# Nanobody design against a bacterial CXXX repeat peptide modification system protein

Target: MHSEKVGMVTQEEKNRVMSLHERILGLEELLVSYGRQANIQEEKDELYERLVTDIGATKLKLQNWWDDMYCKYHWKSLEGCNWHIDFQTNEIFLDKNTP

Starting nanobody, numbered sequentially along the chain: QVQLQESGGGLVQAGGSLRLSCTTSGLDVILYDNSWFRQAPGEEREFVGAIEAVVGGTDYADSVKGRFTISRDNAKNTFYLQMNSLKTEDTAVYYCAANKDLLRPPREYYEYWGQGTQVTVSS

A model of the two together, with the target as the first chain:
């Protein structure tokens, strides 16, 4: 697979998206653990619903971060390709979308 | 090891209904965007529909809106494609797919794929 480096983000920008990523992972872990142990009817449980809502809101912020970064940096974009970020290097890569 | 396996394909008359299942192992289906694609001979693979991880919002291709419904059963780690009012144009190999890669923009990028099941709609 060929990844092409197309840009970088600042440490502050990376820290923000990394924080959102970590939040989603933590909330998802709680969602699965809570749902299994509580044997709950998901749509009626207040805590379960708060977890679902918080995950959705956090994913929206993640999408907005990508949109904001594209508007700022205008990285190379190709049809059939998608970006990803390396949290260790702050680098943005362009990969071909393959099934 | 993540595995996706389609089932429920077959031969059906136009106007009929069919329900496809995608049984998963090695993942929790609620945490993934789950989708269906189809490919007819000589055509490119076509998006059919998807159900969003956790929130459960659904999206469908215009060609199937109102006729097809995606759902999931988290306890069985399975998601489904209910196909109603089938047309001969719906004849294709149907694939299920799943994605959770958060290191990329949220897009139609799918990391895991099933091997496909044939749906044939006769007139």
């Amino acid at each position: 697979m060929h990844s092409e480096k197309v840009g970088m983000v600042t440490q502050e920008e990376k820290n923000r998206v990394m924080s959102l990523h970590e939040r989603i992972l933590g909330l998802e872990e709680l969602l699965v653990s809570y749902g299994r142990q509580a044997n709950i009817q998901e749509e009626k449980d207040e805590l379960y619903e708060r977890l679902v809502t918080d995950i959705g809101a956090t994913k929206l912020k993640l999408q907005n971060w990508w949109d904001d970064m594209y508007c700022k940096y205008h990285w190379k974009s190709l049809e059939g390709c998608n970006w990803h970020i390396d949290f260790q290097t702050n680098e943005i890569f362009l990969d071909k979308n393959t099934p | 090891q993540v595995q996706l396996q389609e089932s429920g394909g077959g031969l059906v008359q136009a106007g009929g209904s069919l329900r496809l299942s995608c049984t998963t192992s090695g993942l929790d289906v609620i945490l993934y965007d789950n989708s269906w694609f189809r490919q007819a001979p000589g055509e490119e693979r076509e998006f059919v529909g998807a159900i969003e991880a956790v929130v459960g919002g659904t999206d469908y291709a215009d060609s199937v809106k109102g006729r097809f419904t995606i759902s999931r059963d988290n306890a069985k780690n399975t998601f489904y494609l209910q196909m109603n009012s089938l047309k001969t144009e719906d004849t294709a190999v149907y694939y299920c797919a799943a994605n959770k890669d958060l290191l990329r923009p949220p897009r139609e990028y799918y990391e895991y794929w099933g091997q496909g099941t044939q749906v044939t709609v006769s007139s």

All structures and binding effects here are model predictions, not experimental findings.

## 1. V54Q

The predicted effect of V54Q on binding, judged against the starting design, is a large reduction. In CDR2, V54 sits against the target's helical residues L31, V52 and I55. The variant has no reliable pose, probably because a polar amide suits this hydrophobic patch poorly.

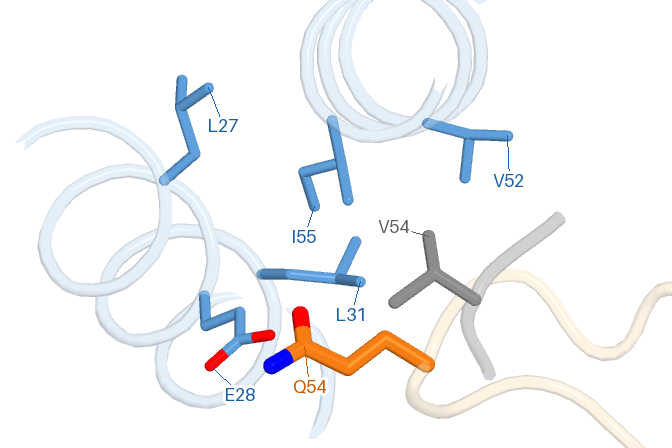
V54Q near target L31, V52 and I55, with the old side chain in gray, the new one in orange and target residues in blue. Each close-up shows one of several predicted models, with close polar atoms joined by dashes; only those that persist from model to model count as bonds in the text.

## 2. D28P

With D28P, the binder is expected to bind less tightly. D28 in CDR1 forms a salt bridge with target R36 and touches target V32. Proline removes the charge and constrains the backbone, and either change could explain why the model cannot place this variant with confidence.

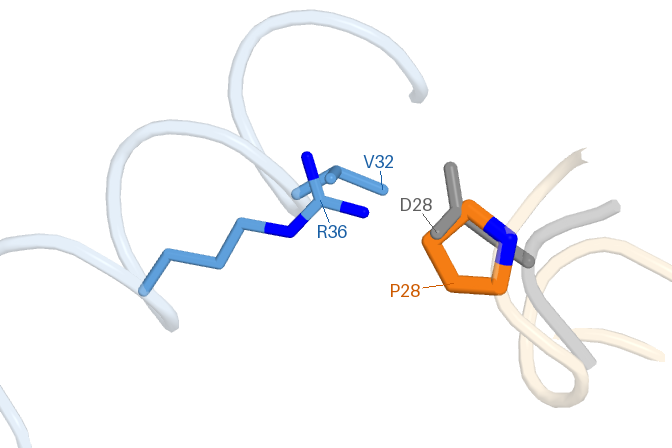
D28P laid onto the earlier pose, with target V32 and R36.

## 3. L31Q

With L31Q introduced, predicted affinity falls. The binder's L31, in CDR1, rests on target E28 and V32. Glutamine is of similar size but polar, so the loss plausibly reflects poorer nonpolar contact with the helix. Its own position is uncertain.

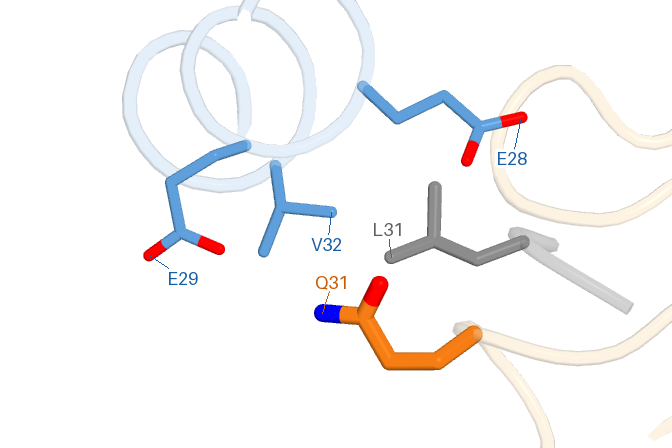
Binder L31Q with target E28, E29 and V32.

## 4. P105L

The modelled effect of P105L is a reduction in binding. P105 in CDR3 lies against target W66 and W83. Leucine keeps the position hydrophobic, yet no dependable pose emerges, suggesting that hydrophobicity alone is not enough beside these tryptophans.

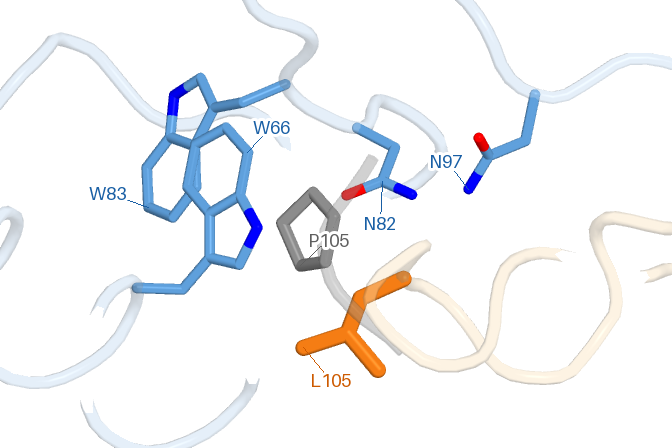
P105L laid onto the earlier pose, with target W66, N82, W83 and N97.

## 5. R104N

With R104N, binding is expected to weaken. R104 in CDR3 reaches the target's strands, contacting H84 and forming a salt bridge with D95. Asparagine is shorter and neutral and cannot keep that charge pair, a likely reason the complex becomes uncertain.

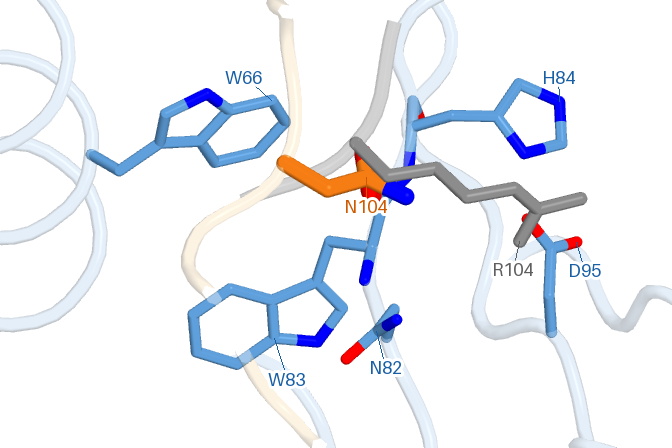
R104N with target N82, H84 and D95.

## 6. Y109R

With Y109R introduced, predicted affinity holds steady. Y109 in CDR3 only grazes target N82 and N97. Arginine instead lies against target G80 and hydrogen-bonds to its backbone, while binder R104 gains contact with target W83. The added contacts bring no clear benefit, and the substitution is not kept.

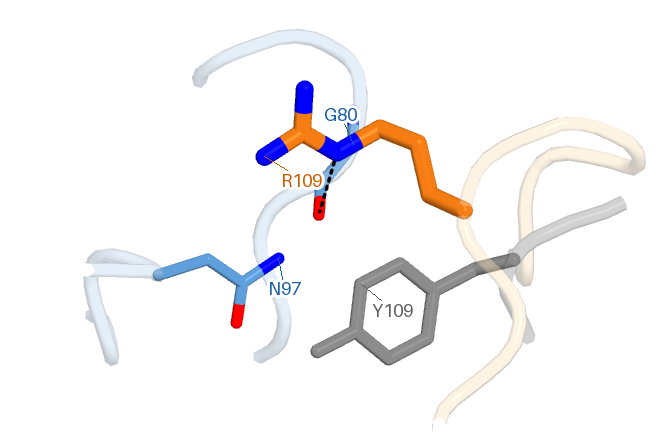
Y109R with target G80 and N97, the old binder laid onto the new pose.

## 7. K100Y

Judged against the starting design, K100Y reduces predicted binding. K100 in CDR3 forms a salt bridge with target E28. Tyrosine puts a bulky neutral ring where a flexible positive side chain met that acid, which probably accounts for the loss. The variant is not reliably placed.

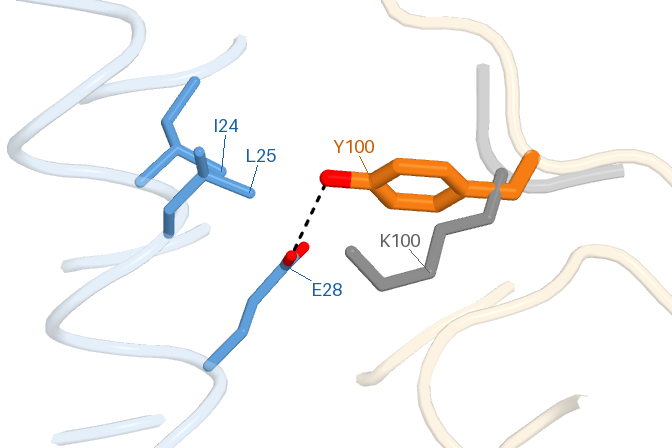
K100Y with target I24, L25 and E28.

## 8. R107V

With R107V, the binder is expected to hold the target less tightly. R107 in CDR3 hydrogen-bonds to target N82. Valine has neither the reach nor a side-chain donor to do the same, although without a trustworthy pose this explanation is tentative.

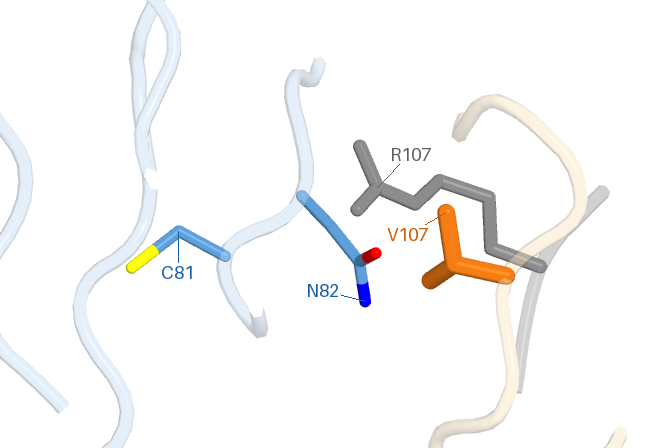
R107V with target C81 and N82.

## 9. I30M

With I30M introduced, modelled affinity stays about the same. I30 in CDR1 touches target L31, and the longer methionine keeps that contact while also reaching target Y48. Meanwhile binder D28 loses its contact with target V32 and its salt bridge with R36. Gain and loss may cancel, and the starting design remains the current lead.

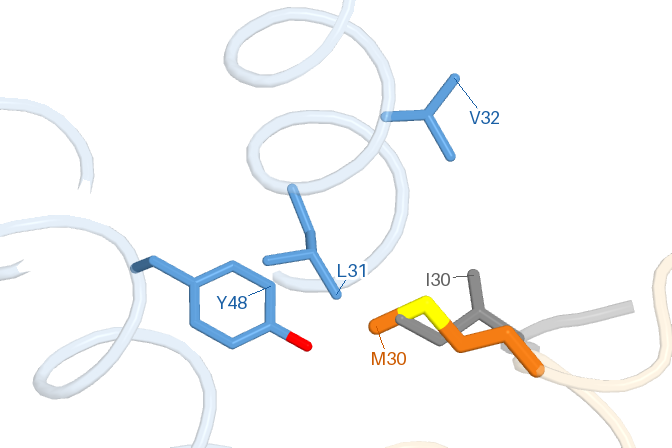
I30M with target L31, V32 and Y48.

## 10. L103N

The predicted effect of L103N, judged against the current lead, is an improvement. L103 in CDR3 sits against target H21 and F87. Asparagine gives up H21 but keeps F87, and its backbone now hydrogen-bonds to the backbone of target I85. Binder Y109 also settles against target N82. A smaller, polar side chain may let the loop approach the target's strand more closely. This variant becomes the current lead.

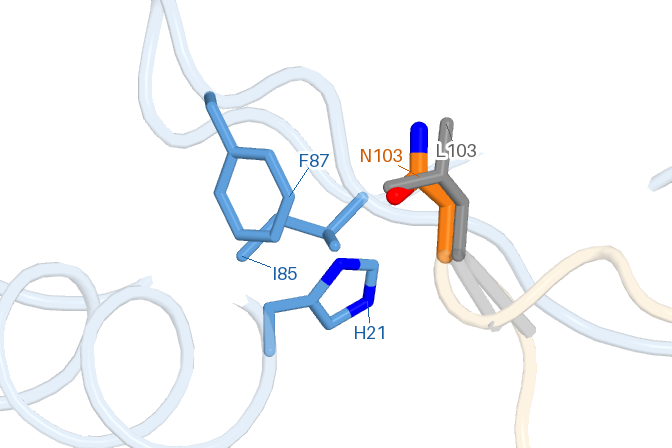
L103N with target H21, I85 and F87.

## 11. R104A

With R104A, the binder is expected to bind far less tightly than the current lead. Alanine removes the positive group that pairs with target D95 and most of the side chain that lies along target H84. No convincing pose remains. As with asparagine, the result points to a need for arginine's charge and reach.

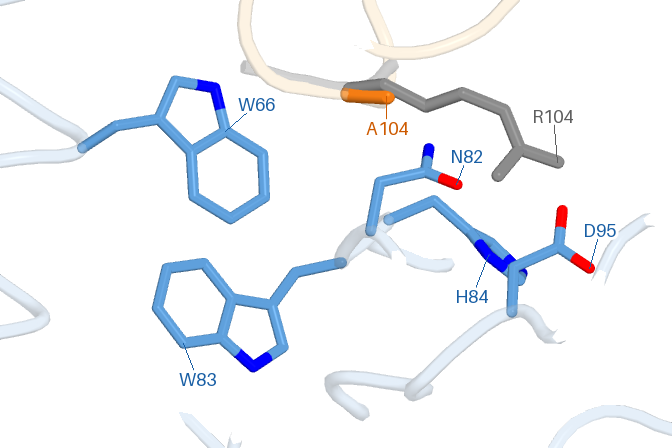
R104A with target N82, H84 and D95.

## 12. N103S

With N103S introduced, predicted affinity is essentially unchanged. Serine keeps both the backbone hydrogen bond with target I85 and the contact with target F87. The benefit at this position therefore seems to come from backbone placement, which either small polar residue allows. The current lead retains N103.

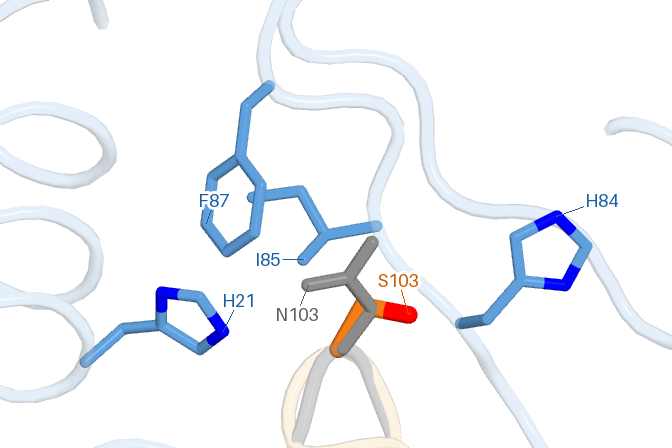
N103S with target H21, H84, I85 and F87.

## 13. L31G

The computed effect of L31G on binding is a large reduction. Glycine removes the binder side chain that covers target E28 and V32, and may also loosen CDR1. The pose becomes uncertain. Together with L31Q, this suggests that the site needs nonpolar bulk.

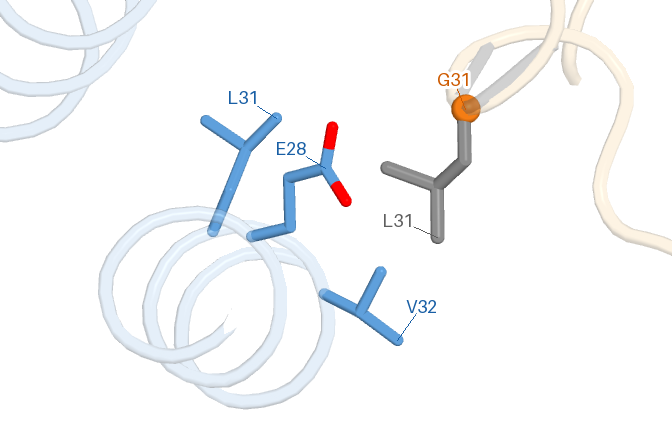
Binder L31G laid onto the earlier pose, with target E28, L31 and V32.

## 14. P105Y

With P105Y, the binder is expected to bind much more tightly. Tyrosine keeps proline's contacts with target W66 and W83 and adds a hydrogen bond to target D67. Its backbone also hydrogen-bonds to that of W83. Leucine, like tyrosine, has the backbone NH that proline lacks, so the gain probably also depends on an aromatic ring with a polar tip.

There are apparent costs. Binder L102, P106 and Y109 lose contact with target H21, Q63 and N82 respectively, and binder R107 comes close to the similarly charged target K59. The variant nevertheless becomes the current lead, carrying L103N+P105Y.

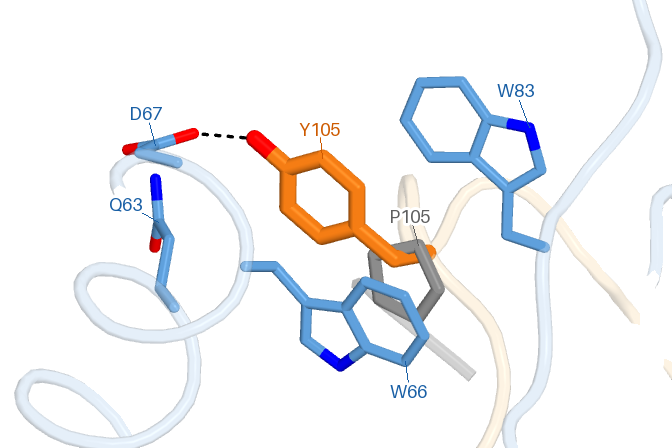
P105Y with target Q63, W66, D67 and W83.

## 15. Y109Q

With Y109Q introduced, predicted affinity falls sharply. Y109 only brushes target N82, whereas glutamine hydrogen-bonds to N82 and to the backbone of target G80, and binder D28 gains contact with target V32. However, binder A53 loses its backbone hydrogen bond to target K59, and binder N103 loses contact with target H84. These losses may contribute, but the contacts do not clearly explain so large a drop.

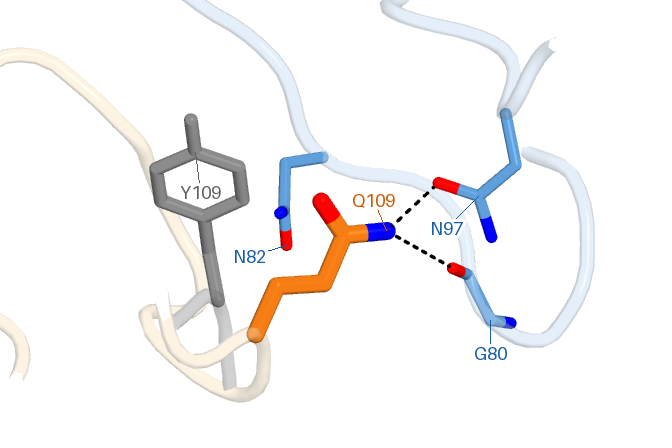
Y109Q with target G80, N82 and N97.

## 16. R104E

The predicted effect of R104E, judged against the current lead, is a large reduction in binding. R104 now lies against target N82 and still pairs with D95. Glutamate would bring a negative charge toward that acid, and the model finds no reliable arrangement. All the replacements tried here remove the positive charge, and all are predicted to weaken binding.

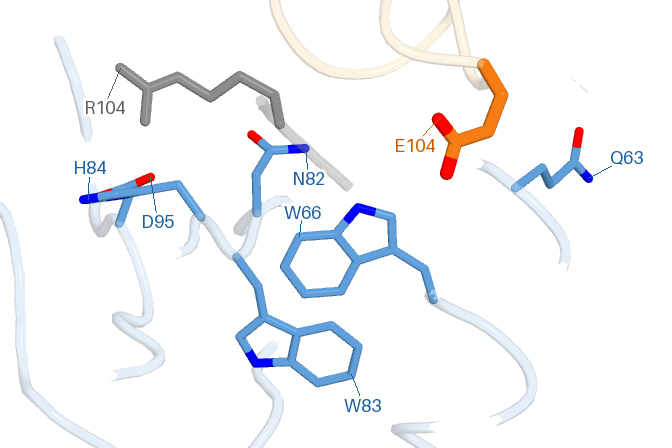
R104E laid onto the earlier pose, with target N82, H84 and D95.

## 17. V54L

With V54L, binding is expected to be much weaker. Leucine preserves the nonpolar character that valine offers target L31, V52 and I55, but it is longer and branches farther from the backbone. The variant lacks a dependable pose, suggesting that this patch selects for size and shape as well as hydrophobicity.

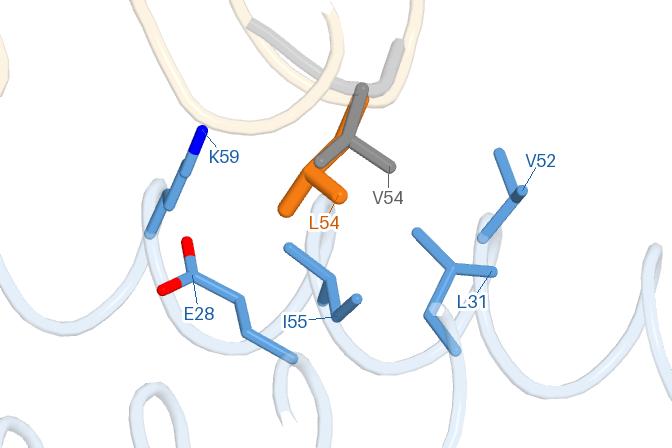
V54L laid onto the earlier pose, with target L31, V52 and I55.

## 18. V54Y

With V54Y introduced, modelled affinity drops steeply. Tyrosine keeps contact with target L31 and I55 but loses V52, and it both touches and hydrogen-bonds to target E28. Binder L102 regains target H21, while the bond from binder A53 to target K59 and the contact of binder N103 with target H84 disappear. The ring may displace the binder from its fit. Like glutamine and leucine, it is larger than valine.

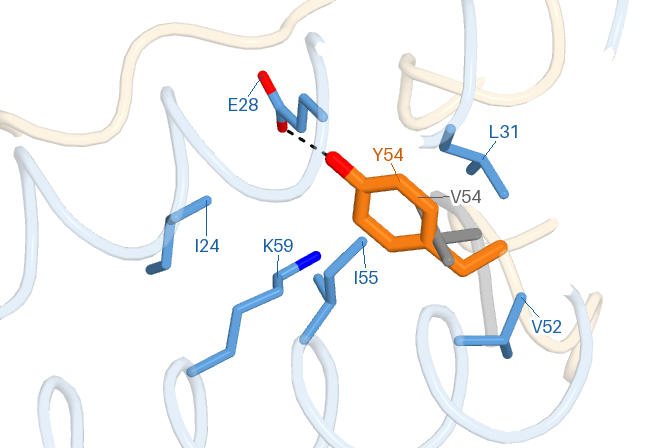
V54Y with target E28, L31, V52, I55 and K59.

## 19. E108G

The predicted effect of E108G on binding is an improvement over the current lead. E108 in CDR3 makes only marginal contact with target N82, and glycine is just as marginal against target N97. The contacts do not explain the gain, though added loop flexibility or removal of the negative charge might. The substitution is kept.

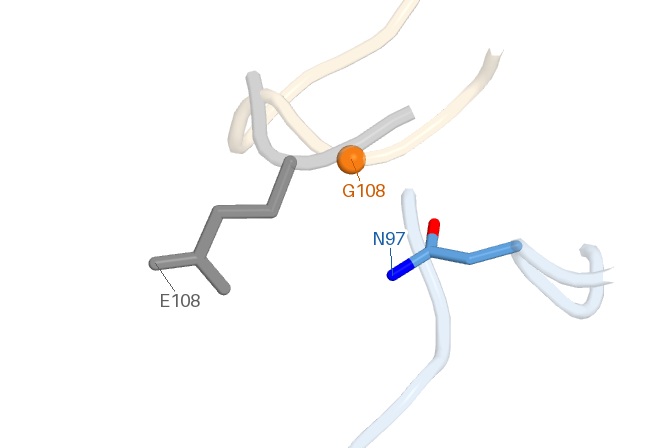
E108G with target N97.

## What this target favors

The best design is L103N+P105Y+E108G. It has a confidently modelled interface and is predicted to bind far more tightly than the starting nanobody.

Final sequence: QVQLQESGGGLVQAGGSLRLSCTTSGLDVILYDNSWFRQAPGEEREFVGAIEAVVGGTDYADSVKGRFTISRDNAKNTFYLQMNSLKTEDTAVYYCAANKDLNRYPRGYYEYWGQGTQVTVSS

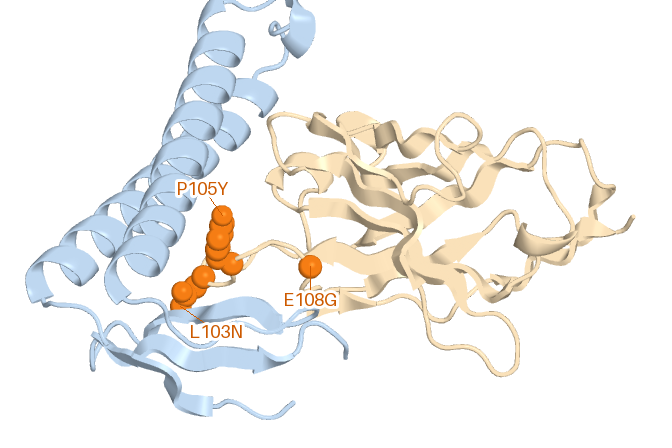
The whole final complex, with the target in pale blue, the binder in pale orange and the side chains that differ from the start as orange spheres.

On the target's helices, the predictions favor closely fitted nonpolar side chains: a compact valine at binder position 54 against target L31, V52 and I55, and leucine at binder position 31 against target E28 and V32. They also favor keeping the charge pairs of binder K100 with target E28 and binder D28 with target R36, although I30M loses the latter with no net predicted cost.

Along the target's strands, the predictions favor a CDR3 that hydrogen-bonds to the target backbone. Position 103 suits a small polar residue beside target I85 and F87, and position 104 needs a long positive side chain for target D95. Tyrosine at 105 gives the largest predicted gain, meeting target W66 and W83 while bonding to D67. Glycine is preferred to glutamate at 108, for reasons that remain unclear.

The predictions argue against enlarging binder V54, making binder L31 polar or removing its side chain, and neutralizing or reversing the charge at 104. Leucine at 105, valine at 107 and glutamine at 109 are also disfavored. A new hydrogen bond is not sufficient by itself: V54Y and Y109Q each add polar contacts, disturb others elsewhere, and are predicted to bind much less tightly.